# Mutations at the interface of an antibody Fv and an XRE family regulator

The starting design is an antibody Fv modelled against an XRE family transcriptional regulator from Bacillota. It sits mainly across neighbouring helices and the loops that lead into them. Every structure described here, and every gain, loss or neutral effect, is a computational estimate and not a measurement.

Target sequence: MITLRIAELLEEKNLTRYWLAQQTGIKYQTIDGYYKNKIVRYDSYILDKICHALHCTPAELFYYDDEES

Starting design: VH: QVQLVQSGAEVKKPGSSVKVSCKASGGTFSKFFISWVRQAPGQGLEYLGEVAAKYGEINYNKKFKGRVTITADKSTSTAYMELSSLRSEDTAVYYCARARGLNDDDDDNDDYWGQGTMVTVSS VL: DVVMTQSPLSLPVTLGQPASISCRSSQSLQNLRGENFLNWFQQRPGQSPRRLIYKASNRDSGVPDRFSGSGSGTDFTLKISRVEAEDVGVYYCMQSLGNLITFGQGTKLEIK

Structure prediction before any mutation:
């Protein structure tokens, strides 16, 4: 399963979804959807702005849980 | 036309708690943050925290170190702020205010403030 | 926390004359899209605060055009082109970009 670590990164930095939406200029509803891992198509523009705001790379943002080997 | 109506004035003793309500009417409760701001007599404005009821995000000013609890009830369009372990310096008017919206292109951009709730903490 | 500093804290003004209030933030209020998250509020005696300006320079609905906001980054100004008696009150700047919302100390505008 591929997910985003937005919730974890925000908690580690003591930041909020509100802060992320305002900093990126992305709609709060969209940030919330990414935060909750409710999306199935990733917009590269949105990912770029989130990475820029959080000072992280896409590699740090994505998590892959391989339940089978 | 959104209106924010707050509960009435309270007189409290040090060490007790107060819970102030803020009922939203005339608009969708989920379209904005409800923020809590206080003003001690003759002083400036101080942010306590906020809630976005639809999304379940609650944000607190760390200055209060867990003395503030903010909740929301979507079924009644009412937000609540509870301040515990009251001290004389907590005497203030407590306002709820609508955050300007959730950075949505089609949101109403108007500013709304409740009428304020005076909380007096005295021994 | 983003510290907001207003100047002056007291502003006596003659009716019909201009007034100007400065607000400085300890951090840039400009987001990644170049928008400045600085707001101006007016609080008339005995009333709740009322927003006048959002995103540094945009006047709210129903705010007279004698009020204008300017500035970017860390330095912002509220101007009243001709002060009227109804403008008496306390004016606050507020930032909404940081994790916490913070206010300036307030500027008390009085008619002298």
């Amino acid at each position: 399963m591929i997910t985003l670590r937005i919730a974890e990164l925000l908690e580690e930095k003591n930041l909020t979804r509100y802060w992320l939406a305002q900093q990126t200029g992305i709609k709060y509803q969209t940030i919330d959807g990414y935060y909750k891992n409710k999306i199935v198509r990733y917009d590269s523009y949105i990912l770029d702005k989130i990475c820029h705001a959080l000072h992280c790379t896409p590699a740090e943002l994505f998590y892959y849980d391989d339940e089978e080997s | 036309q959104v209106q924010l109506v707050q509960s009435g004035a309270e007189v409290k003793k040090p060490g007790s708690s107060v819970k102030v309500s803020c009922k939203a009417s005339g608009g969708t409760f989920s379209k904005f943050f409800i923020s809590w701001v206080r003003q001690a007599p003759g002083q400036g404005l101080e942010y306590l925290g906020e809630v976005a009821a639809k999304y379940g995000e609650i944000n607190y000013n760390k200055k209060f170190k867990g003395r503030v609890t903010i909740t929301a009830d979507k079924s009644t369009s009412t937000a609540y702020m509870e301040l515990s372990s009251l001290r004389s310096e907590d005497t203030a008017v407590y306002y709820c205010a609508r955050a300007r919206g959730l950075n949505d292109d089609d949101d109403d951009n108007d500013d709304y403030w409740g009428q304020g709730t005076m909380v007096t903490v005295s021994s | 926390d983003v510290v907001m500093t207003q100047s002056p804290l007291s502003l006596p003004v003659t009716l019909g004359q201009p007034a100007s209030i400065s607000c400085r933030s300890s951090q840039s209020l400009q987001n990644l899209r170049g928008e400045n998250f600085l707001n101006w509020f007016q609080q008339r005696p005995g009333q709740s605060p009322r927003r006048l300006i959002y995103k540094a320079s945009n006047r709210d609905s129903g705010v007279p055009d004698r009020f204008s906001g300017s500035g970017s980054g860390t330095d912002f100004t509220l101007k009243i082109s001709r002060v009227e008696a109804e403008d008496v009150g306390v004016y606050y700047c507020m930032q909404s970009l940081g994790n916490l919302i913070t206010f300036g100390q307030g500027t008390k505008l009085e008619i002298k």

Residues are numbered sequentially along each chain. Heavy-chain F33, Y55, E57 and L102 gather around target Y28, and E57 also hydrogen-bonds to the backbone of target R17 and Y18. The light chain follows the target from N14 to G25, with CDR-L1 meeting the end of the helix that carries target Q22 and Q23. Each design is compared with the baseline, the best design up to that point.

## Heavy-chain R100I

Heavy-chain R100, in CDR-H3, makes no steady contact with the target. Replacing it with isoleucine is computed to be favorable, and this design becomes the baseline. I100 has no lasting contact either. Elsewhere, light-chain S96 gains a backbone hydrogen bond to target Q22 and heavy-chain L102 leaves target Y28, so the benefit may be indirect, perhaps through loop shape.

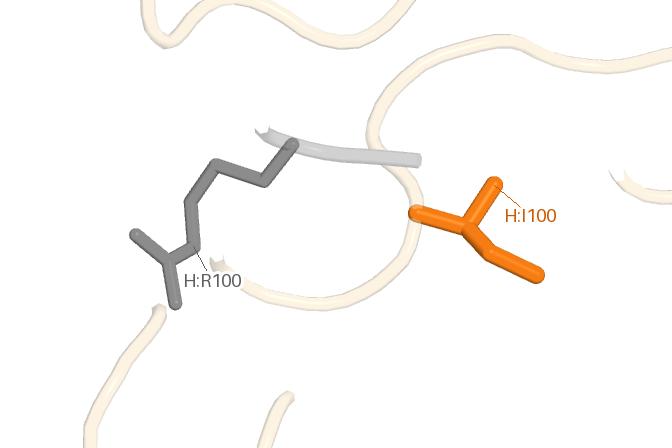
Heavy-chain R100I is overlaid in the new pose, old side chain gray and new orange, with no target residue (otherwise blue) near enough to draw. In every panel, a dashed line is a polar contact in that particular model; only those that persist from model to model count as bonds in the text.

## Heavy-chain L102Q with light-chain N31D and L32V

The backbone of heavy-chain L102 hydrogen-bonds to target Y18. Light-chain N31 bonds to the backbone of target Q22, while light-chain L32 pairs its backbone with that of target Q23 and rests against H52 and A53. Together, the mutations are predicted to be severely harmful. The model no longer places the Fv with confidence, and the damage cannot be assigned to any one change.

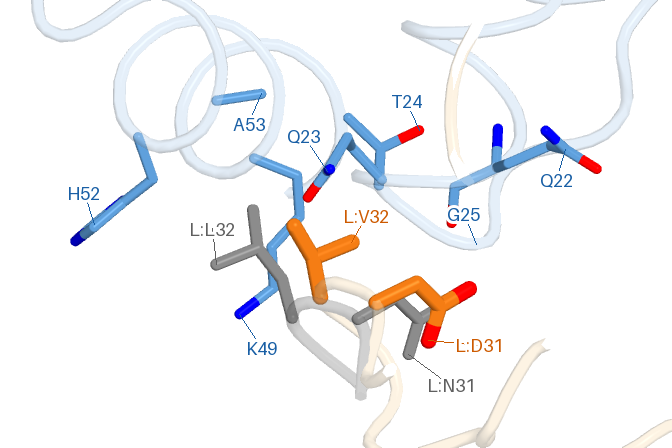
Light-chain L32V and N31D are laid onto the earlier pose near target Q22, Q23, H52 and A53.

## Heavy-chain L102F

Phenylalanine replaces the leucine whose backbone bonds to target Y18. The mutation is predicted to be harmless, but brings no gain and is not kept. F102 only grazes target Q22, suggesting that the contact made by leucine is dispensable.

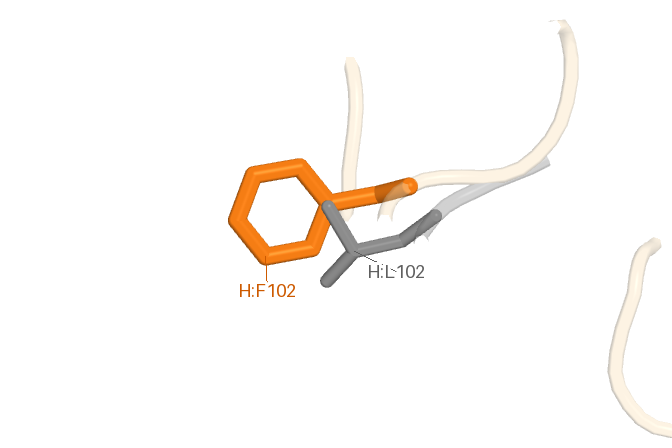
Heavy-chain L102F is shown with no target residue close enough to draw.

## Light-chain G98A

This mutation adds a methyl group where CDR-L3 brushes target W19. Its computed effect is neutral, and the baseline stands. A98 skims target Y18 and W19, while light-chain N99 trades a hydrogen bond to target N14 for contact with W19. These small changes may cancel.

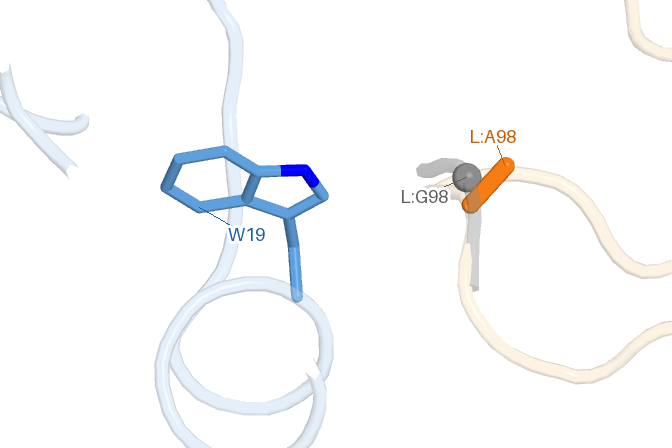
Light-chain G98A is shown beside target W19.

## Heavy-chain Y55D with light-chain S96W and L97G

Heavy-chain Y55 lies against target Y28, Q29 and D32. Light-chain S96 bonds through its backbone to target Q22, and light-chain L97 covers target Q22 and Q23. The combination is computed to be unfavorable and is dropped. D55 forms a salt bridge with target K36 but approaches the like charge of D32. W96 keeps the backbone bond, G97 gives up the leucine's packing, and heavy-chain E57 loses contact with target T16 and R17. Repulsion and lost packing may both contribute.

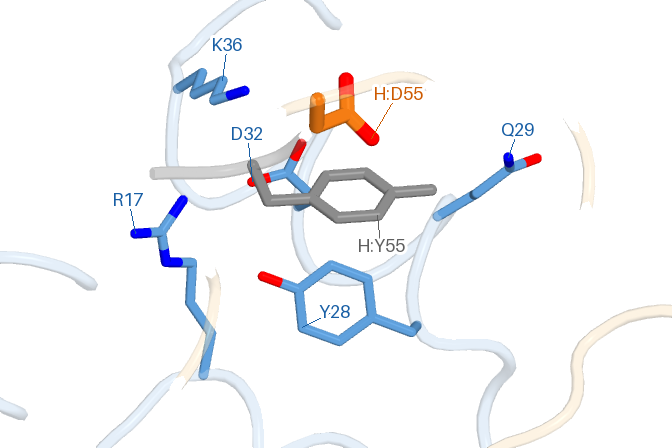
Heavy-chain Y55D appears among target R17, Y28, Q29, D32 and K36.

## Light-chain N99L

Light-chain N99 hydrogen-bonds to target N14 and T16 and touches L15. Leucine here is predicted to be harmless, leaving the baseline unchanged. L99 rests on target L15, T16 and W19, so nonpolar packing probably compensates for the lost hydrogen bonds.

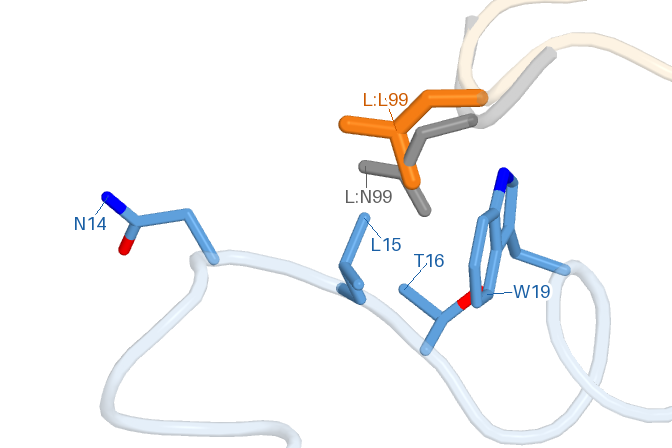
Light-chain N99L is shown with target N14, L15, T16 and W19.

## Light-chain N31S

Light-chain N31 bonds to the backbone of target Q22 and leans on Q23. Shortening it to serine is computed to be strongly unfavorable, and asparagine stays. S31 still touches target Q23 but loses the hydrogen bond. Backbone carbonyls near the end of a helix often lack partners, and serine is probably too short to reach this one.

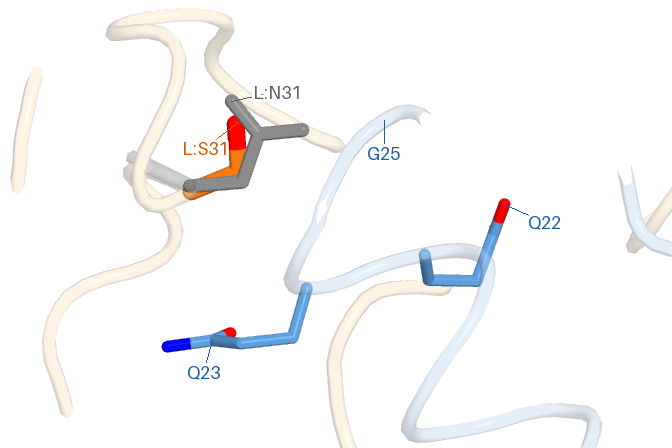
Light-chain N31S is shown near target Q22, Q23 and G25.

## Heavy-chain D104R

Heavy-chain D104 makes only glancing contact with target K27. Reversing its charge is predicted to be harmless, though the mutation is not retained. R104 finds no steady partner, which suggests that this baseline depends little on the position.

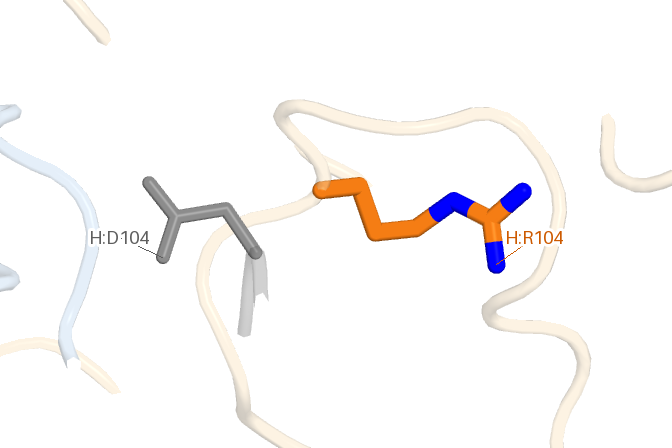
Heavy-chain D104R is overlaid in the new pose, with no target residue near enough to draw.

## Light-chain F37L

The ring of light-chain F37 lies against target Q22. The change to leucine is predicted to be helpful and joins heavy-chain R100I in the baseline. L37 keeps that contact, while heavy-chain E50 now reaches target Y18 and light-chain L32 reaches target T24. Although light-chain L97 loses its packing with target Q22, the smaller side chain may let the Fv settle more comfortably.

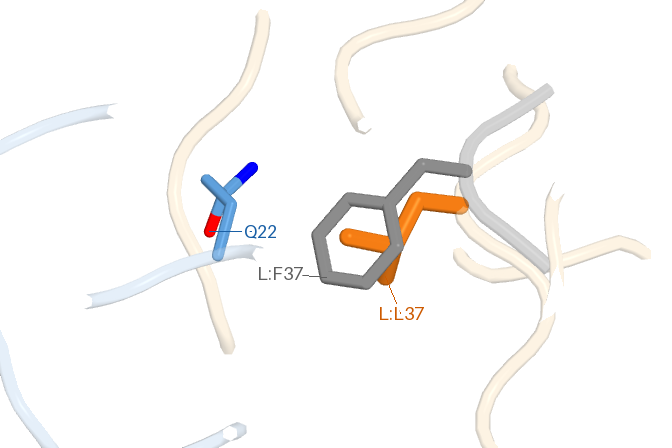
Light-chain F37L is shown beside target Q22.

## Heavy-chain G101P and L102F with light-chain R33A

Heavy-chain G101 makes a backbone hydrogen bond to target Q22, heavy-chain L102 touches target Y18, and light-chain R33 bonds to the backbone of target G25. The set is computed to be neutral and is not adopted. P101 and F102 have no steady contacts, and A33 scarcely reaches the target. New packing of heavy-chain I100 on target Y18 and heavy-chain N103 on target K27 may offset these losses.

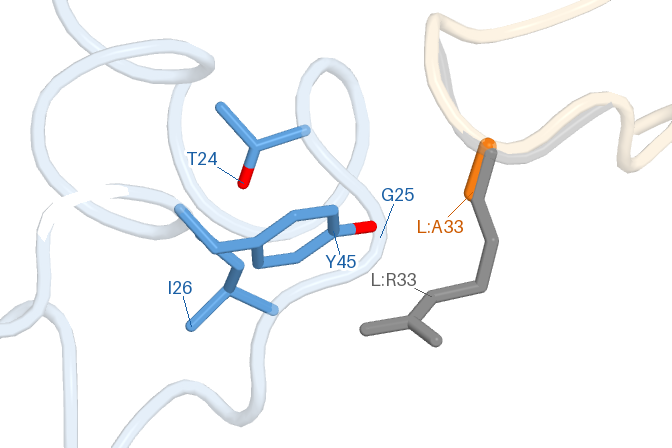
Light-chain R33A appears with target T24, G25, I26 and Y45.

## Light-chain G98A in the F37L background

In the current baseline, light-chain G98 still just brushes target W19. Alanine is again predicted to be harmless and is left out. Its own contact remains marginal, and although light-chain N99 gains a hydrogen bond to target T16 and packing with W19, these bring no evident advantage.

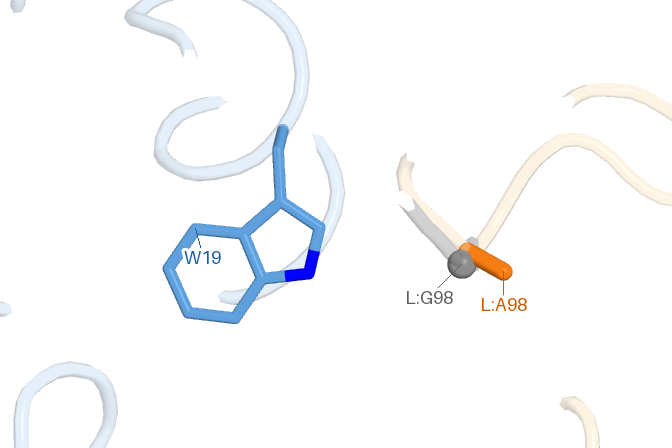
Light-chain G98A is drawn next to target W19.

## Heavy-chain N59F

Heavy-chain N59, in CDR-H2, is in light contact with target T16 and Y18. Phenylalanine is predicted to be very harmful and is rejected. F59 packs against target N14 and T16, so the contacts alone do not explain the decline. The ring may be too bulky for this site.

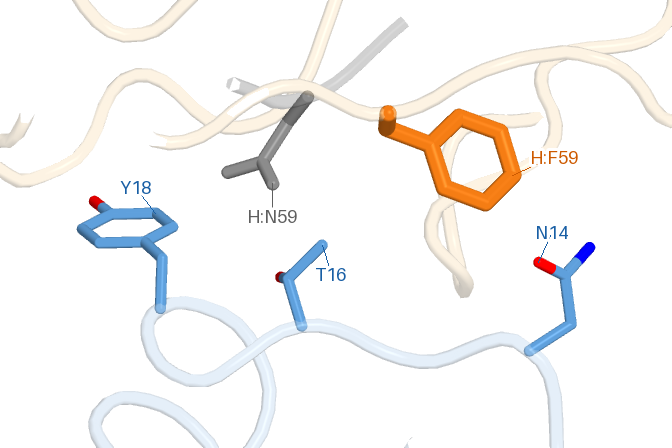
Heavy-chain N59F is shown with target N14, T16 and Y18.

## Heavy-chain L102F with light-chain S96N and N99L

Heavy-chain L102 rests on target Y18, light-chain S96 bonds to target Q22, and light-chain N99 bonds to the backbone of target N14. The computed result is neutral, so the baseline holds. F102 meets target Y18 and Q22, N96 bonds to Q22 through its backbone, and L99 lies on target L15 and W19. The design appears to exchange contacts of similar worth.

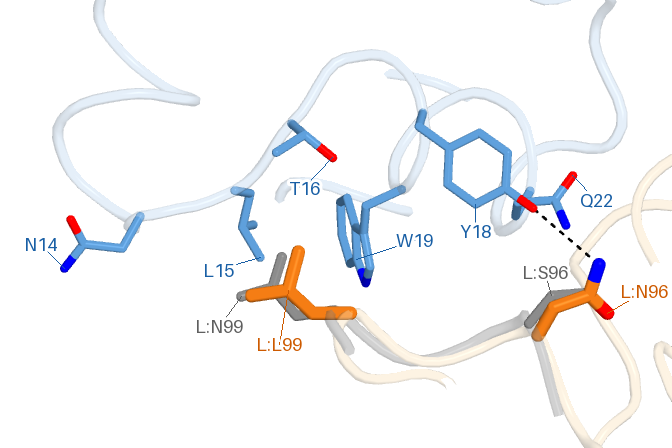
Light-chain N99L and S96N are shown near target N14, L15, W19 and Q22.

## Heavy-chain E57R

Heavy-chain E57 forms a salt bridge with target R17 and hydrogen bonds to Y28 and the backbone of R17 and Y18. Arginine is computed to be highly unfavorable, and glutamate remains. No reliable pose emerges. A carboxylate suits the free backbone NH groups at the start of a helix, whereas arginine cannot accept those bonds and would probably repel target R17.

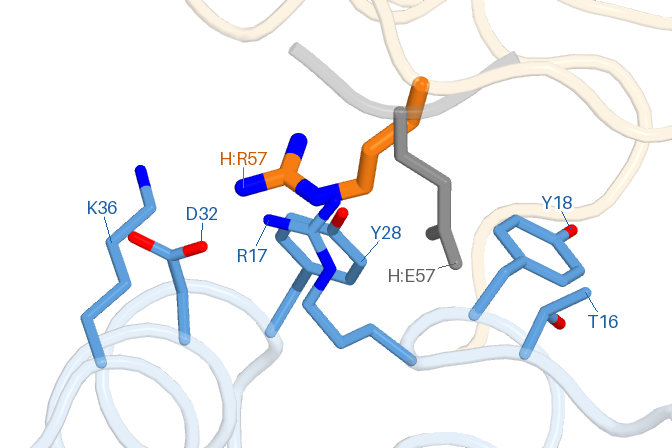
Heavy-chain E57R is laid onto the earlier pose near target T16, R17, Y18 and Y28.

## Light-chain R33A, G98A and N99L

Light-chain R33 and N99 bond to the backbone of target G25 and N14, respectively, and light-chain G98 grazes target W19. This combination is predicted to be helpful, and all three mutations enter the baseline. The alanines make only faint contact, L99 lies against target W19, and backbone hydrogen bonds appear from heavy-chain L102 to target Y18 and from light-chain L97 to target Q23. Each mutation has already appeared in a neutral design, so the gain may depend on their acting together.

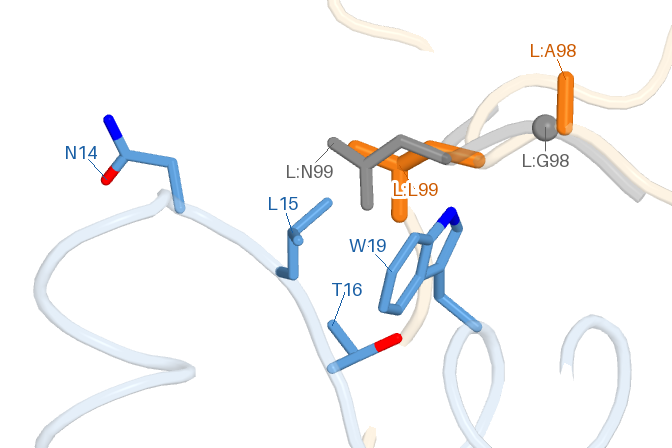
Light-chain N99L and G98A appear with target N14, L15, T16 and W19.

## Heavy-chain E50R

Heavy-chain E50 both touches and hydrogen-bonds to target Y18. The charge reversal is predicted to be harmless, but is not carried forward. R50 keeps the packing without the hydrogen bond, suggesting that neither the bond nor the negative charge is essential.

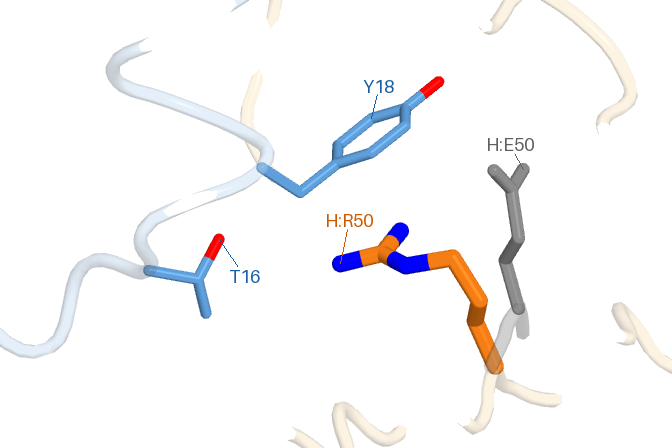
Heavy-chain E50R is shown beside target T16 and Y18.

## The resulting design and what the target favors

The best design carries heavy-chain R100I and light-chain R33A, F37L, G98A and N99L. It is computed to be far more favorable than the start, and its interface is modelled with confidence.

Final design: VH: QVQLVQSGAEVKKPGSSVKVSCKASGGTFSKFFISWVRQAPGQGLEYLGEVAAKYGEINYNKKFKGRVTITADKSTSTAYMELSSLRSEDTAVYYCARAIGLNDDDDDNDDYWGQGTMVTVSS VL: DVVMTQSPLSLPVTLGQPASISCRSSQSLQNLAGENLLNWFQQRPGQSPRRLIYKASNRDSGVPDRFSGSGSGTDFTLKISRVEAEDVGVYYCMQSLALLITFGQGTKLEIK

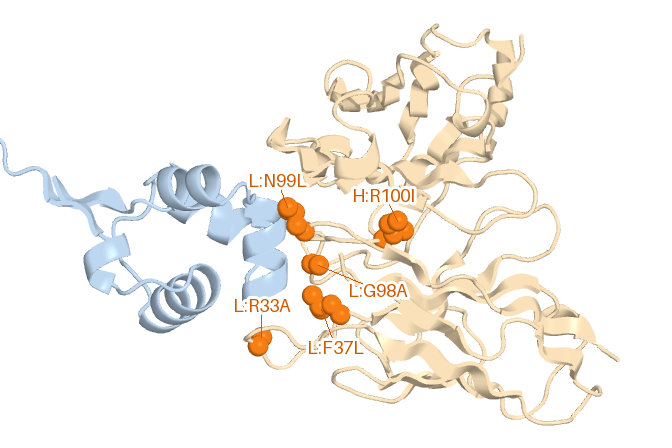
The whole final complex shows the target in pale blue, the Fv in pale orange and the mutated side chains as orange spheres.

The predictions favor a binder that meets the backbone at both ends of the target helix running from R17 to T24. This calls for a carboxylate at heavy-chain 57, by target R17 and Y18, and a donor with the reach of asparagine at light-chain 31, by target Q22. Around these anchors, the best design keeps aromatic heavy-chain F33 and Y55 against target Y28, and light-chain L32 against target Q23, H52 and A53, although none is tested alone.

Leucine is preferred to phenylalanine at light-chain 37, and isoleucine to arginine at heavy-chain 100. Leucine at light-chain 99, facing target W19, is favored in company with alanines at light-chain 33 and 98. Heavy-chain 50 and 104 tolerate arginine, and heavy-chain 102 tolerates phenylalanine. The predictions argue against a positive charge at heavy-chain 57, a shorter side chain at light-chain 31, a bulky ring at heavy-chain 59 and, less certainly, an acid at heavy-chain 55 beside target D32.